Interviewer: The target is a phasin family protein from Halomonas. Its site is a largely helical surface, which an 81-residue minibinder meets with its first two helices.

The target sequence: MIDAFNEQTRQFFEPMRKLNSLMLNNMEKLTQYQMESMKRYSQLGTERLRDASEVSDADSMQAFSARQAEMMKQLSQQMLEDAKALSEMSLAFKAELEKLFAEQAKLAEQVATKTTDGEKAKAEPAKAASTRGASKS

The starting binder: GLEELIEEVAKELVEDLEEAIEQYKSGGINMKTYLAILASMDTLLINSGMAIKLDPGNAEEAIRKLKEAYDETVKEALENN

The predicted pose of the binder on its target:
């Protein structure tokens, strides 16, 4: 009796717990990515300001200009890679959500099938009320 | 979309760098103006990279606004040389 109540309660709240975990994991990945990127861009900005302050003659001007061209190439390529990576992370997160909802729909169908198999355990109307609520989350 | 905008901005900055180098070598702008233009390119690229990382859903709009501000800054720097 207590075990049956605990199992029914767990099935009802389990999809919400899994959704929260998936969202927290995704937020942690994105936050890590953003923090590492902020460090890199800050270091590049500081290095460029230092380099600009050291320009004093034609040779140092030429070196600064050559580093400018290289930096523009590197940053443009990094921005393209970041745009692709963020798109891939969004697709992966969407795929995980779709998998979670498909698992919940399958579980709801399995519970409904057990109830419909008519064990006498009674033609219980509860299948429609509780099972449907769990799968929506 | 965003990838095409990034490529377009990068291409335009290469062209602007080539022009700025030529203007400096020919005496059309002085060292201070040249460095200000390159600093504006740095600011555009760094802030665009941060916009992609920090707010990717709005990054395209942010980069377009950053590019407009860059264009205005370069125009003013060339006029005040």
């Amino acid at each position: 009796m207590i075990d049956a109540f605990n199992e029914q309660t767990r099935q009802f709240f389990e999809p919400m717990r899994k959704l929260n975990s998936l969202m927290l994991n995704n937020m942690e990945k994105l936050t890590q990515y953003q923090m590492e990127s902020m460090k890199r861009y800050s270091q590049l900005g500081t290095e460029r300001l230092r380099d600009a302050s050291e320009v004093s003659d034609a040779d140092s001007m030429q070196a600064f200009s050559a580093r400018q061209a290289e930096m523009m190439k590197q940053l443009s390529q990094q921005m393209l890679e970041d745009a692709k990576a963020l798109s891939e992370m969004s697709l992966a997160f969407k795929a995980e959500l779709e998998k979670l909802f498909a698992e919940q729909a399958k579980l709801a169908e399995q519970v409904a099938t057990k109830t419909t198999d008519g064990e006498k355990a009674k033609a219980e109307p509860a299948k429609a009320a509780s099972t449907r609520g769990a799968s929506k989350s | 979309g965003l990838e095409e905008l990034i490529e377009e901005v990068a291409k335009e900055l290469v062209e602007d760098l080539e022009e700025a180098i030529e203007q400096y070598k020919s005496g059309g702008i002085n060292m201070k103006t040249y460095l200000a233009i390159l600093a504006s390119m740095d600011t555009l690229l760094i802030n665009s990279g941060m916009a992609i990382k920090l707010d990717p859903g709005n990054a395209e709009e942010a980069i377009r606004k950053l590019k407009e501000a860059y264009d205005e800054t370069v125009k003013e720097a060339l006029e005040n040389n």

How should we read the comparisons?

Designer: All the structures and binding effects here are computed, and none is measured. Each variant is compared with the baseline, the best design so far, and every swap is in the binder.

Interviewer: Does the variant with E7I and A10H, both in helix 1, hold onto the target as well as the start?

Designer: Yes, and far better in the predictions. Position 7 still rests against target L80, but isoleucine offers that leucine a nonpolar neighbour in place of a charged one. Binder A10 only grazed target S76, whereas histidine lies against it and forms a hydrogen bond. Either change could explain the gain, and both enter the baseline.

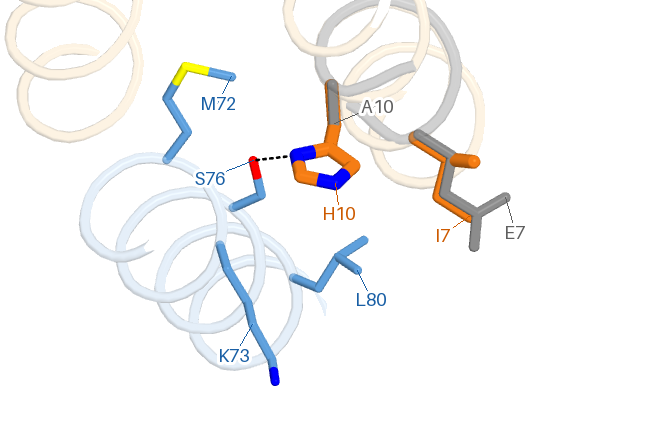
E7I and A10H, with old side chains in gray, new ones in orange, and target M72, K73, S76 and L80 in blue. Each close-up shows one of several predicted models, with close polar atoms joined by dashes; only those that persist from model to model count as bonds in the text.

Interviewer: Is binding preserved, improved or reduced after S48I and M50Q in helix 2?

Designer: Predicted binding is reduced. Isoleucine presses on target M79, which serine hardly reached, but glutamine loosens methionine's contact with target Y41. Nearby, binder I52 and L54 lose their contacts with target D82 and M38, and binder K53 loses its hydrogen bond to target Y33. The pair seems to unsettle this end of the helix and is dropped.

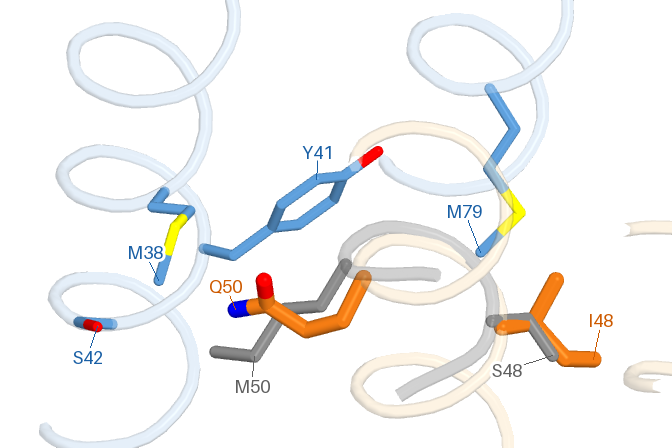
S48I and M50Q with target M38, Y41, S42 and M79.

Interviewer: Does L54M improve on the baseline?

Designer: No, predicted binding is on a par. At the end of helix 2, methionine keeps leucine's contact with target M38 and also reaches target Q34. The extra reach brings no clear benefit, so leucine stays.

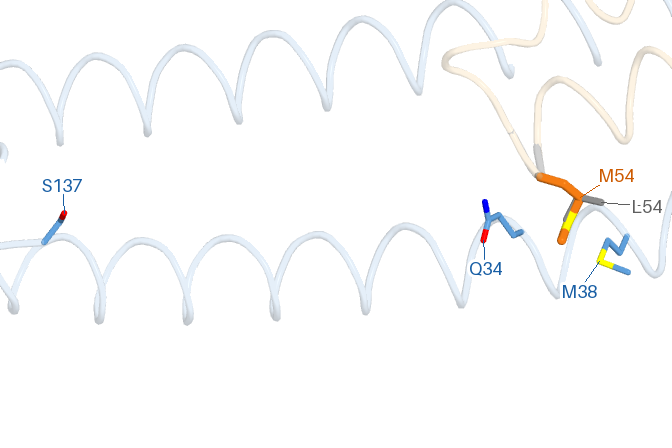
L54M with target Q34 and M38.

Interviewer: With I46W and I52E in helix 2, does the binder hold on as well as before?

Designer: No, it is predicted to hold on far less well. Binder I46 sat lightly by target Y41, G45 and L75, and binder I52 lay against target M79 and D82. The variant has no reliable placement, so its contacts are unknown. Tryptophan may be too bulky, or glutamate may repel the target's aspartate. Neither is kept.

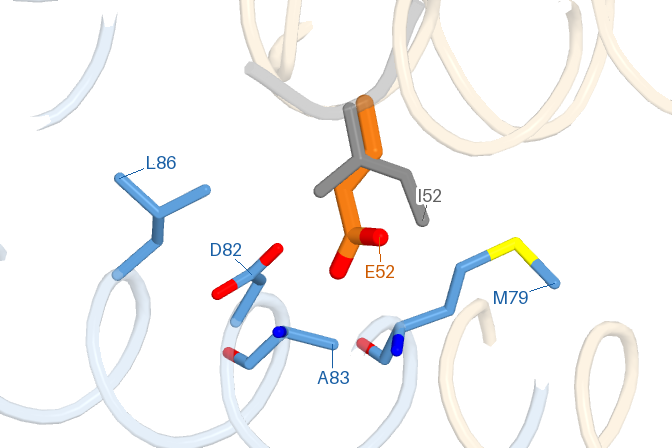
I52E laid onto the earlier design's pose, with target M79, D82, A83 and L86.

Interviewer: What happens to binding after L38G and I46V?

Designer: It is reduced in the predictions, and the baseline stands. Binder L38 lay against target F64 and Q68, while glycine offers only a backbone hydrogen bond to that glutamine. Valine gains contact with target Y41, but binder L35 and D42 let go of target M61 and M71. Glycine removes a nonpolar side chain and tends to destabilize helices, making it the likelier cause, though the swaps aren't separated.

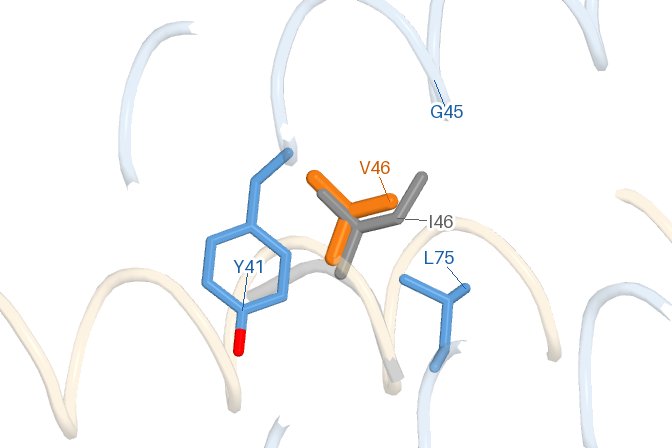
I46V with target Y41, G45 and L75.

Interviewer: Does L13F, in helix 1, bind better than the baseline?

Designer: No, predicted binding declines sharply. Leucine only brushed target M72, and with phenylalanine the binder cannot be placed with confidence. The ring might crowd its surroundings, but the contacts don't establish that. Leucine stays.

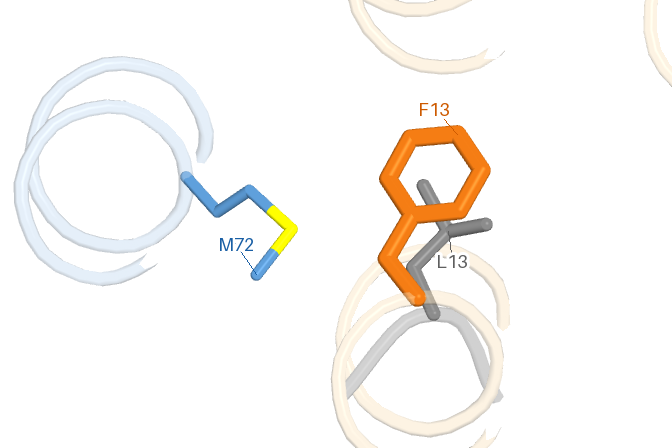
L13F with target M72.

Interviewer: Does the K25E variant keep its hold on the target?

Designer: No, its modelled hold is far weaker, with no trustworthy bound arrangement. This helix 1 lysine had no consistent target contact, so the contacts don't explain the loss. Reversing the charge might matter indirectly, and lysine is retained.

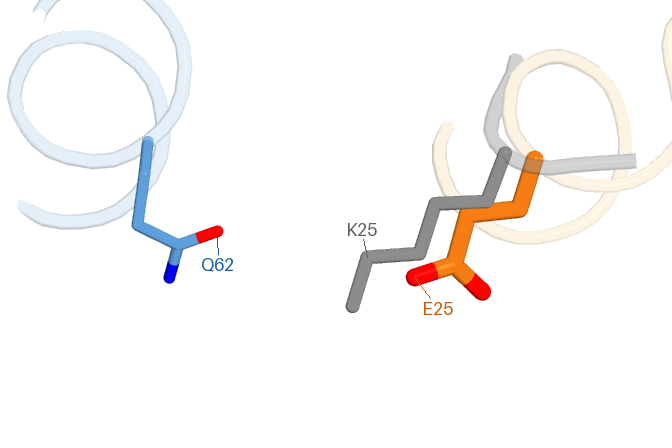
K25E laid onto the earlier design's pose, with target Q62.

Interviewer: Is binding preserved, improved or reduced with M50Q alone?

Designer: Preserved, as computed. Methionine lay against target Y41, and glutamine touches both that ring and target M38, while binder H10 picks up target K73. The baseline is unchanged, but this suggests that the earlier loss with S48I and M50Q came from S48I or from the combination.

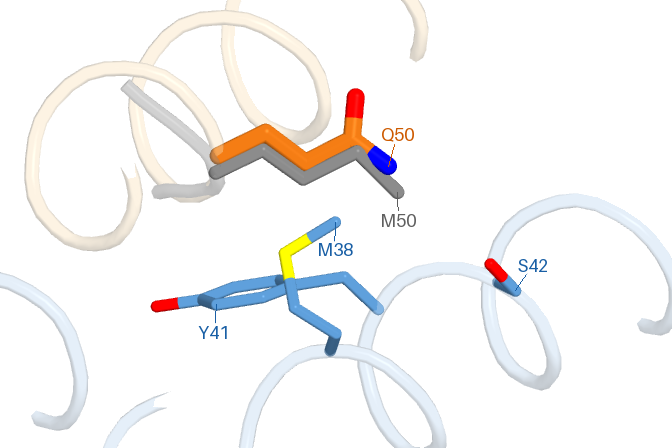
M50Q with target M38, Y41 and S42.

Interviewer: Compared with the baseline, does K53V improve binding?

Designer: Yes, predicted binding improves greatly. Near the end of helix 2, lysine made hydrogen bonds to target Y33 and S37 and a salt bridge with target D82. Valine gives those up, keeps the backbone hydrogen bond to target Q34, and nestles against target Q34, S37 and D82. Binder H10, I46 and S48 gain contacts with target M72, L75 and M79 respectively, though binder D42 loses target M71. A compact side chain may let the helices seat more closely, outweighing the lost polar bonds. K53V joins the baseline.

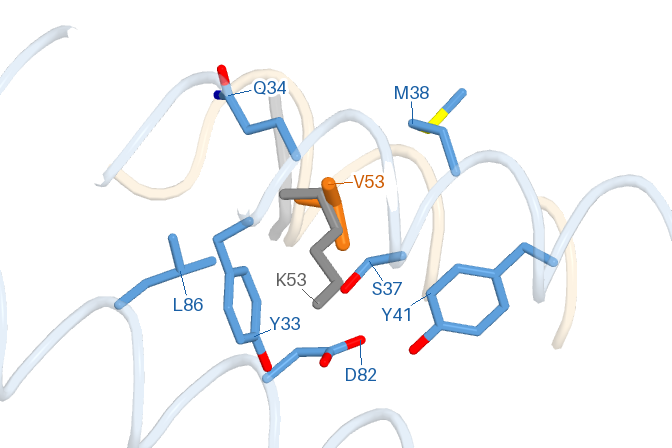
K53V with target Y33, Q34, S37, M38, Y41 and D82.

Interviewer: Does the M31F variant hold on as well as that baseline?

Designer: Yes, just as well in the predictions. At the start of helix 2, phenylalanine keeps methionine's contact with target M61 and adds target V55. This nonpolar patch appears to accept either side chain, and methionine remains.

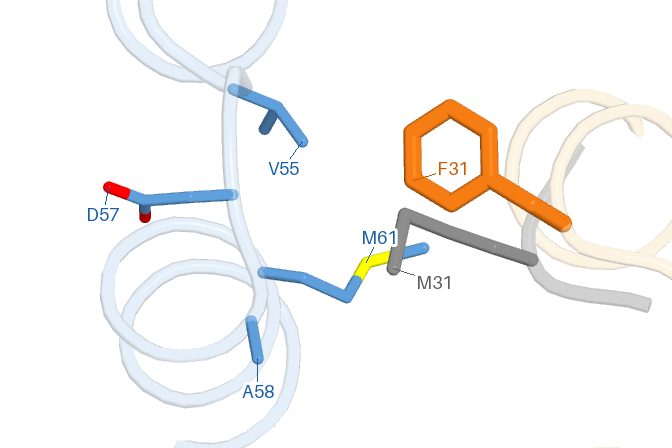
M31F with target V55, D57, A58 and M61.

Interviewer: How does binding respond to V14K with D42E?

Designer: It is predicted to be preserved. Lysine, like valine, only skims target M72. Binder D42 had a salt bridge with target R48 and a hydrogen bond to target Q68; the longer glutamate makes neither, but lies against target R48 and M71. Binder H10 also loses target M72. Those polar bonds seem replaceable here, though neither swap is adopted.

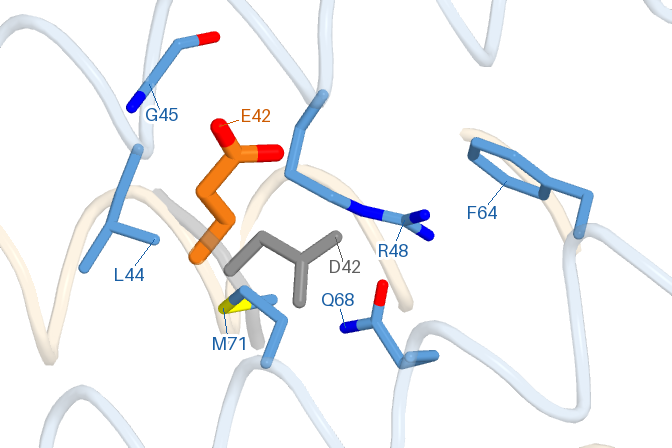
D42E with target R48, F64, Q68 and M71.

Interviewer: Do I46V and M50Q together improve binding?

Designer: No, computed binding is level, so the baseline stays. Valine keeps isoleucine's contact with target L75 and adds target Y41, while glutamine touches target M38 and Y41 as methionine did. Tolerance of valine here points further toward glycine as the trouble in the L38G and I46V variant, although the baseline has since changed.

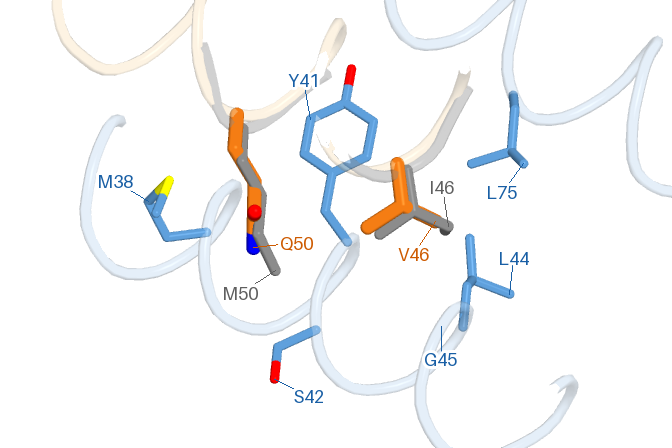
I46V and M50Q with target M38, Y41, G45 and L75.

Interviewer: Does the binder hold on as well with L17H?

Designer: Yes, it is expected to hold just as well. This helix 1 leucine touched target Q68, A69 and M72, and histidine keeps all but the alanine. A more polar ring seems acceptable there without offering an advantage, so it isn't carried forward.

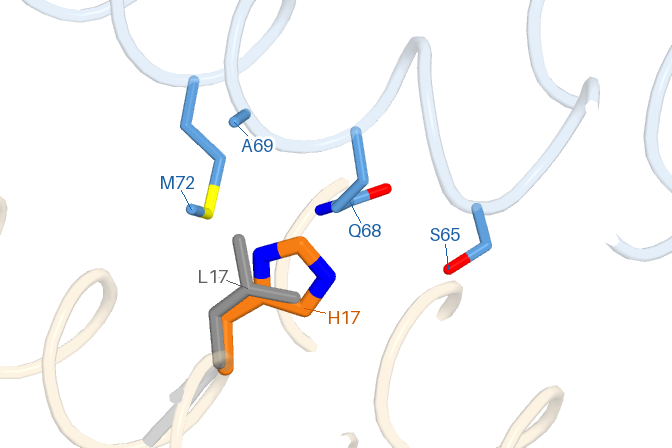
L17H with target S65, Q68, A69 and M72.

Interviewer: Is binding preserved, improved or reduced after Y34I and L35F?

Designer: Preserved, by prediction. Isoleucine stays against target M61 but lacks the hydroxyl for tyrosine's hydrogen bond to target S65. Phenylalanine keeps leucine's contacts with target M61 and F64 and extends to target A52 and V55. Added packing may offset the lost bond, or neither may matter much. The baseline is unchanged.

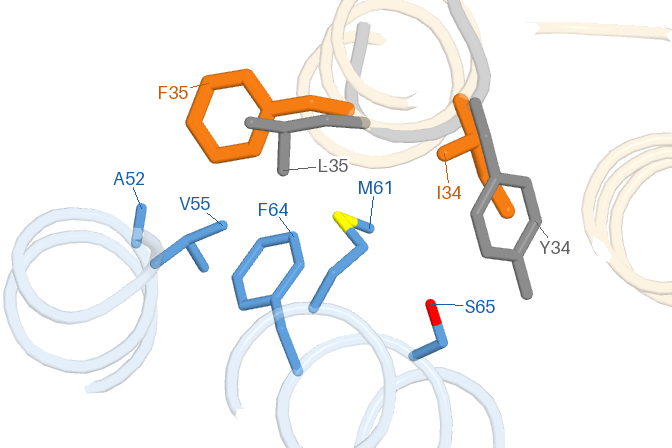
Y34I and L35F with target A52, V55, M61, F64 and S65.

Interviewer: Does V14F bind better than the baseline?

Designer: No, modelled binding is about equal. Valine scarcely reached target M72, whereas phenylalanine spreads across target A69, M72 and K73. Meanwhile, binder S48 loses target M79. A larger local footprint need not make a better design, and valine stays.

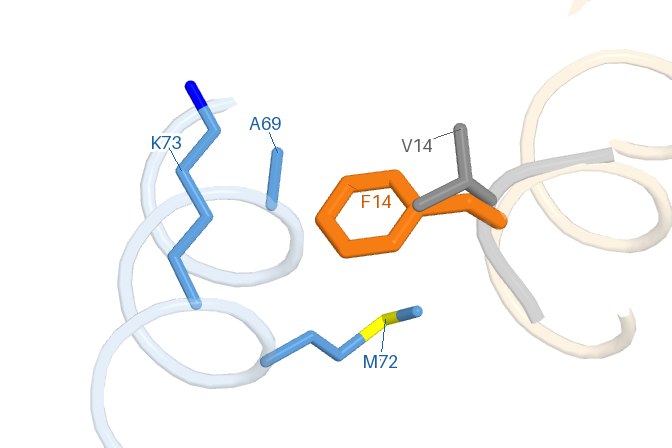
V14F with target A69, M72 and K73.

Interviewer: Does the L38M variant hold on as well as before?

Designer: Yes, equally well in the predictions. Methionine rests against target F64 and Q68 just as leucine does, which fits the idea that this position needs nonpolar bulk more than one exact shape. Leucine is kept.

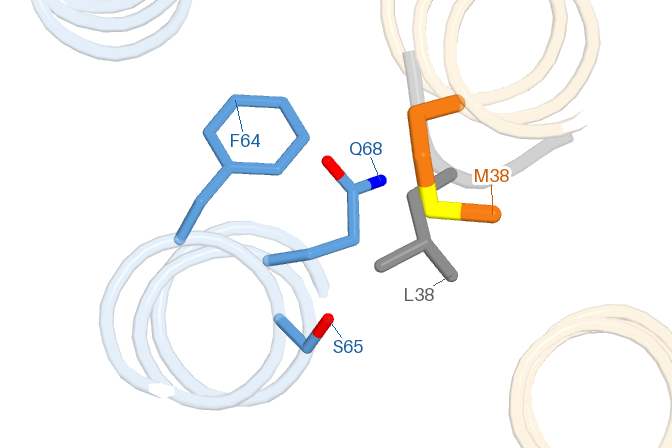
L38M with target F64, S65 and Q68.

Interviewer: What do L17F and A39V do to binding?

Designer: Predicted binding is improved. Phenylalanine meets target Q68, A69 and M72 as leucine did, but with a broader face. Binder A39 had no lasting contact, whereas valine reaches target F64, and binder I46 gains target Y41. Fuller packing from both helices is a plausible reason, though neither swap can be credited alone. Both enter the baseline.

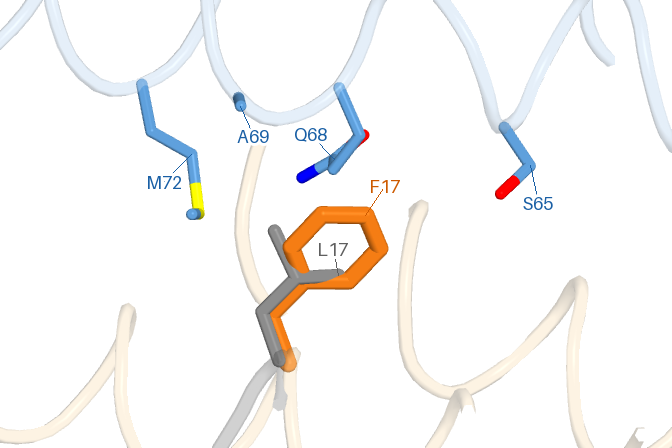
L17F with target S65, Q68, A69 and M72.

Interviewer: Does M50I improve on that baseline?

Designer: No, predicted binding is on a par. Methionine here touches target M38, Y41 and S42, and the shorter, branched isoleucine keeps the first two. The serine contact appears dispensable, and methionine stays.

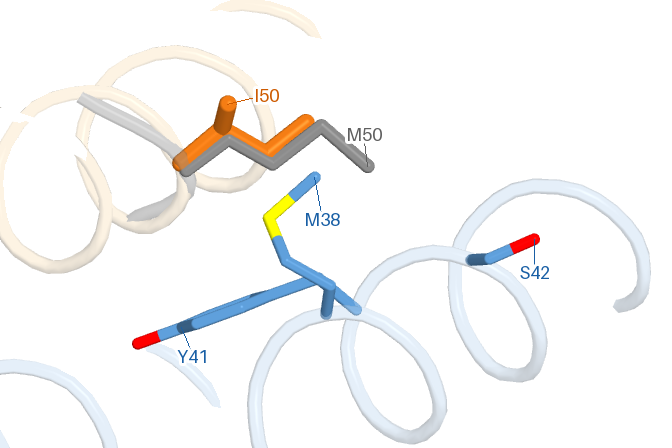
M50I with target M38, Y41 and S42.

Interviewer: Which design ranks highest overall?

Designer: The one carrying E7I, A10H, L17F, A39V and K53V. It is predicted to bind far better than the start, with a confidently modelled interface.

Its sequence: GLEELIIEVHKELVEDFEEAIEQYKSGGINMKTYLAILVSMDTLLINSGMAIVLDPGNAEEAIRKLKEAYDETVKEALENN

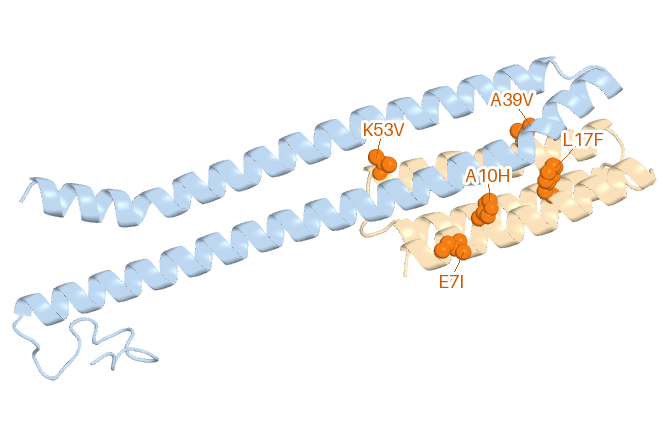
The whole final complex, with the target pale blue, the binder pale orange, and side chains that differ from the start as orange spheres.

Interviewer: What does this target want from a binder?

Designer: The predictions favor a mostly nonpolar face spread over two helices. On helix 1, that means binder I6 and I7 against target L80, binder H10 hydrogen-bonding to target S76, and binder F17 over target Q68, A69 and M72. The swaps on this helix all came in pairs, so their individual worth is uncertain.

On helix 2, they favor sizeable nonpolar side chains at binder positions 31, 35 and 38, plus valine at 39, around target M61 and F64. Binder L45, I46 and I52 continue that surface along target L75 and M79. The clearest single preference is for compact valine over lysine at binder position 53, even at the cost of a salt bridge. Binder position 42 accepts either acidic residue beside target R48, and binder position 50 accepts methionine, glutamine or isoleucine.

The predictions disfavor L13F and K25E, although both sit where the binder makes little or no contact. They also disfavor I46W with I52E, S48I with M50Q, and L38G with I46V. Added contacts alone, as with M31F, V14F or L54M, are no assurance of stronger predicted binding.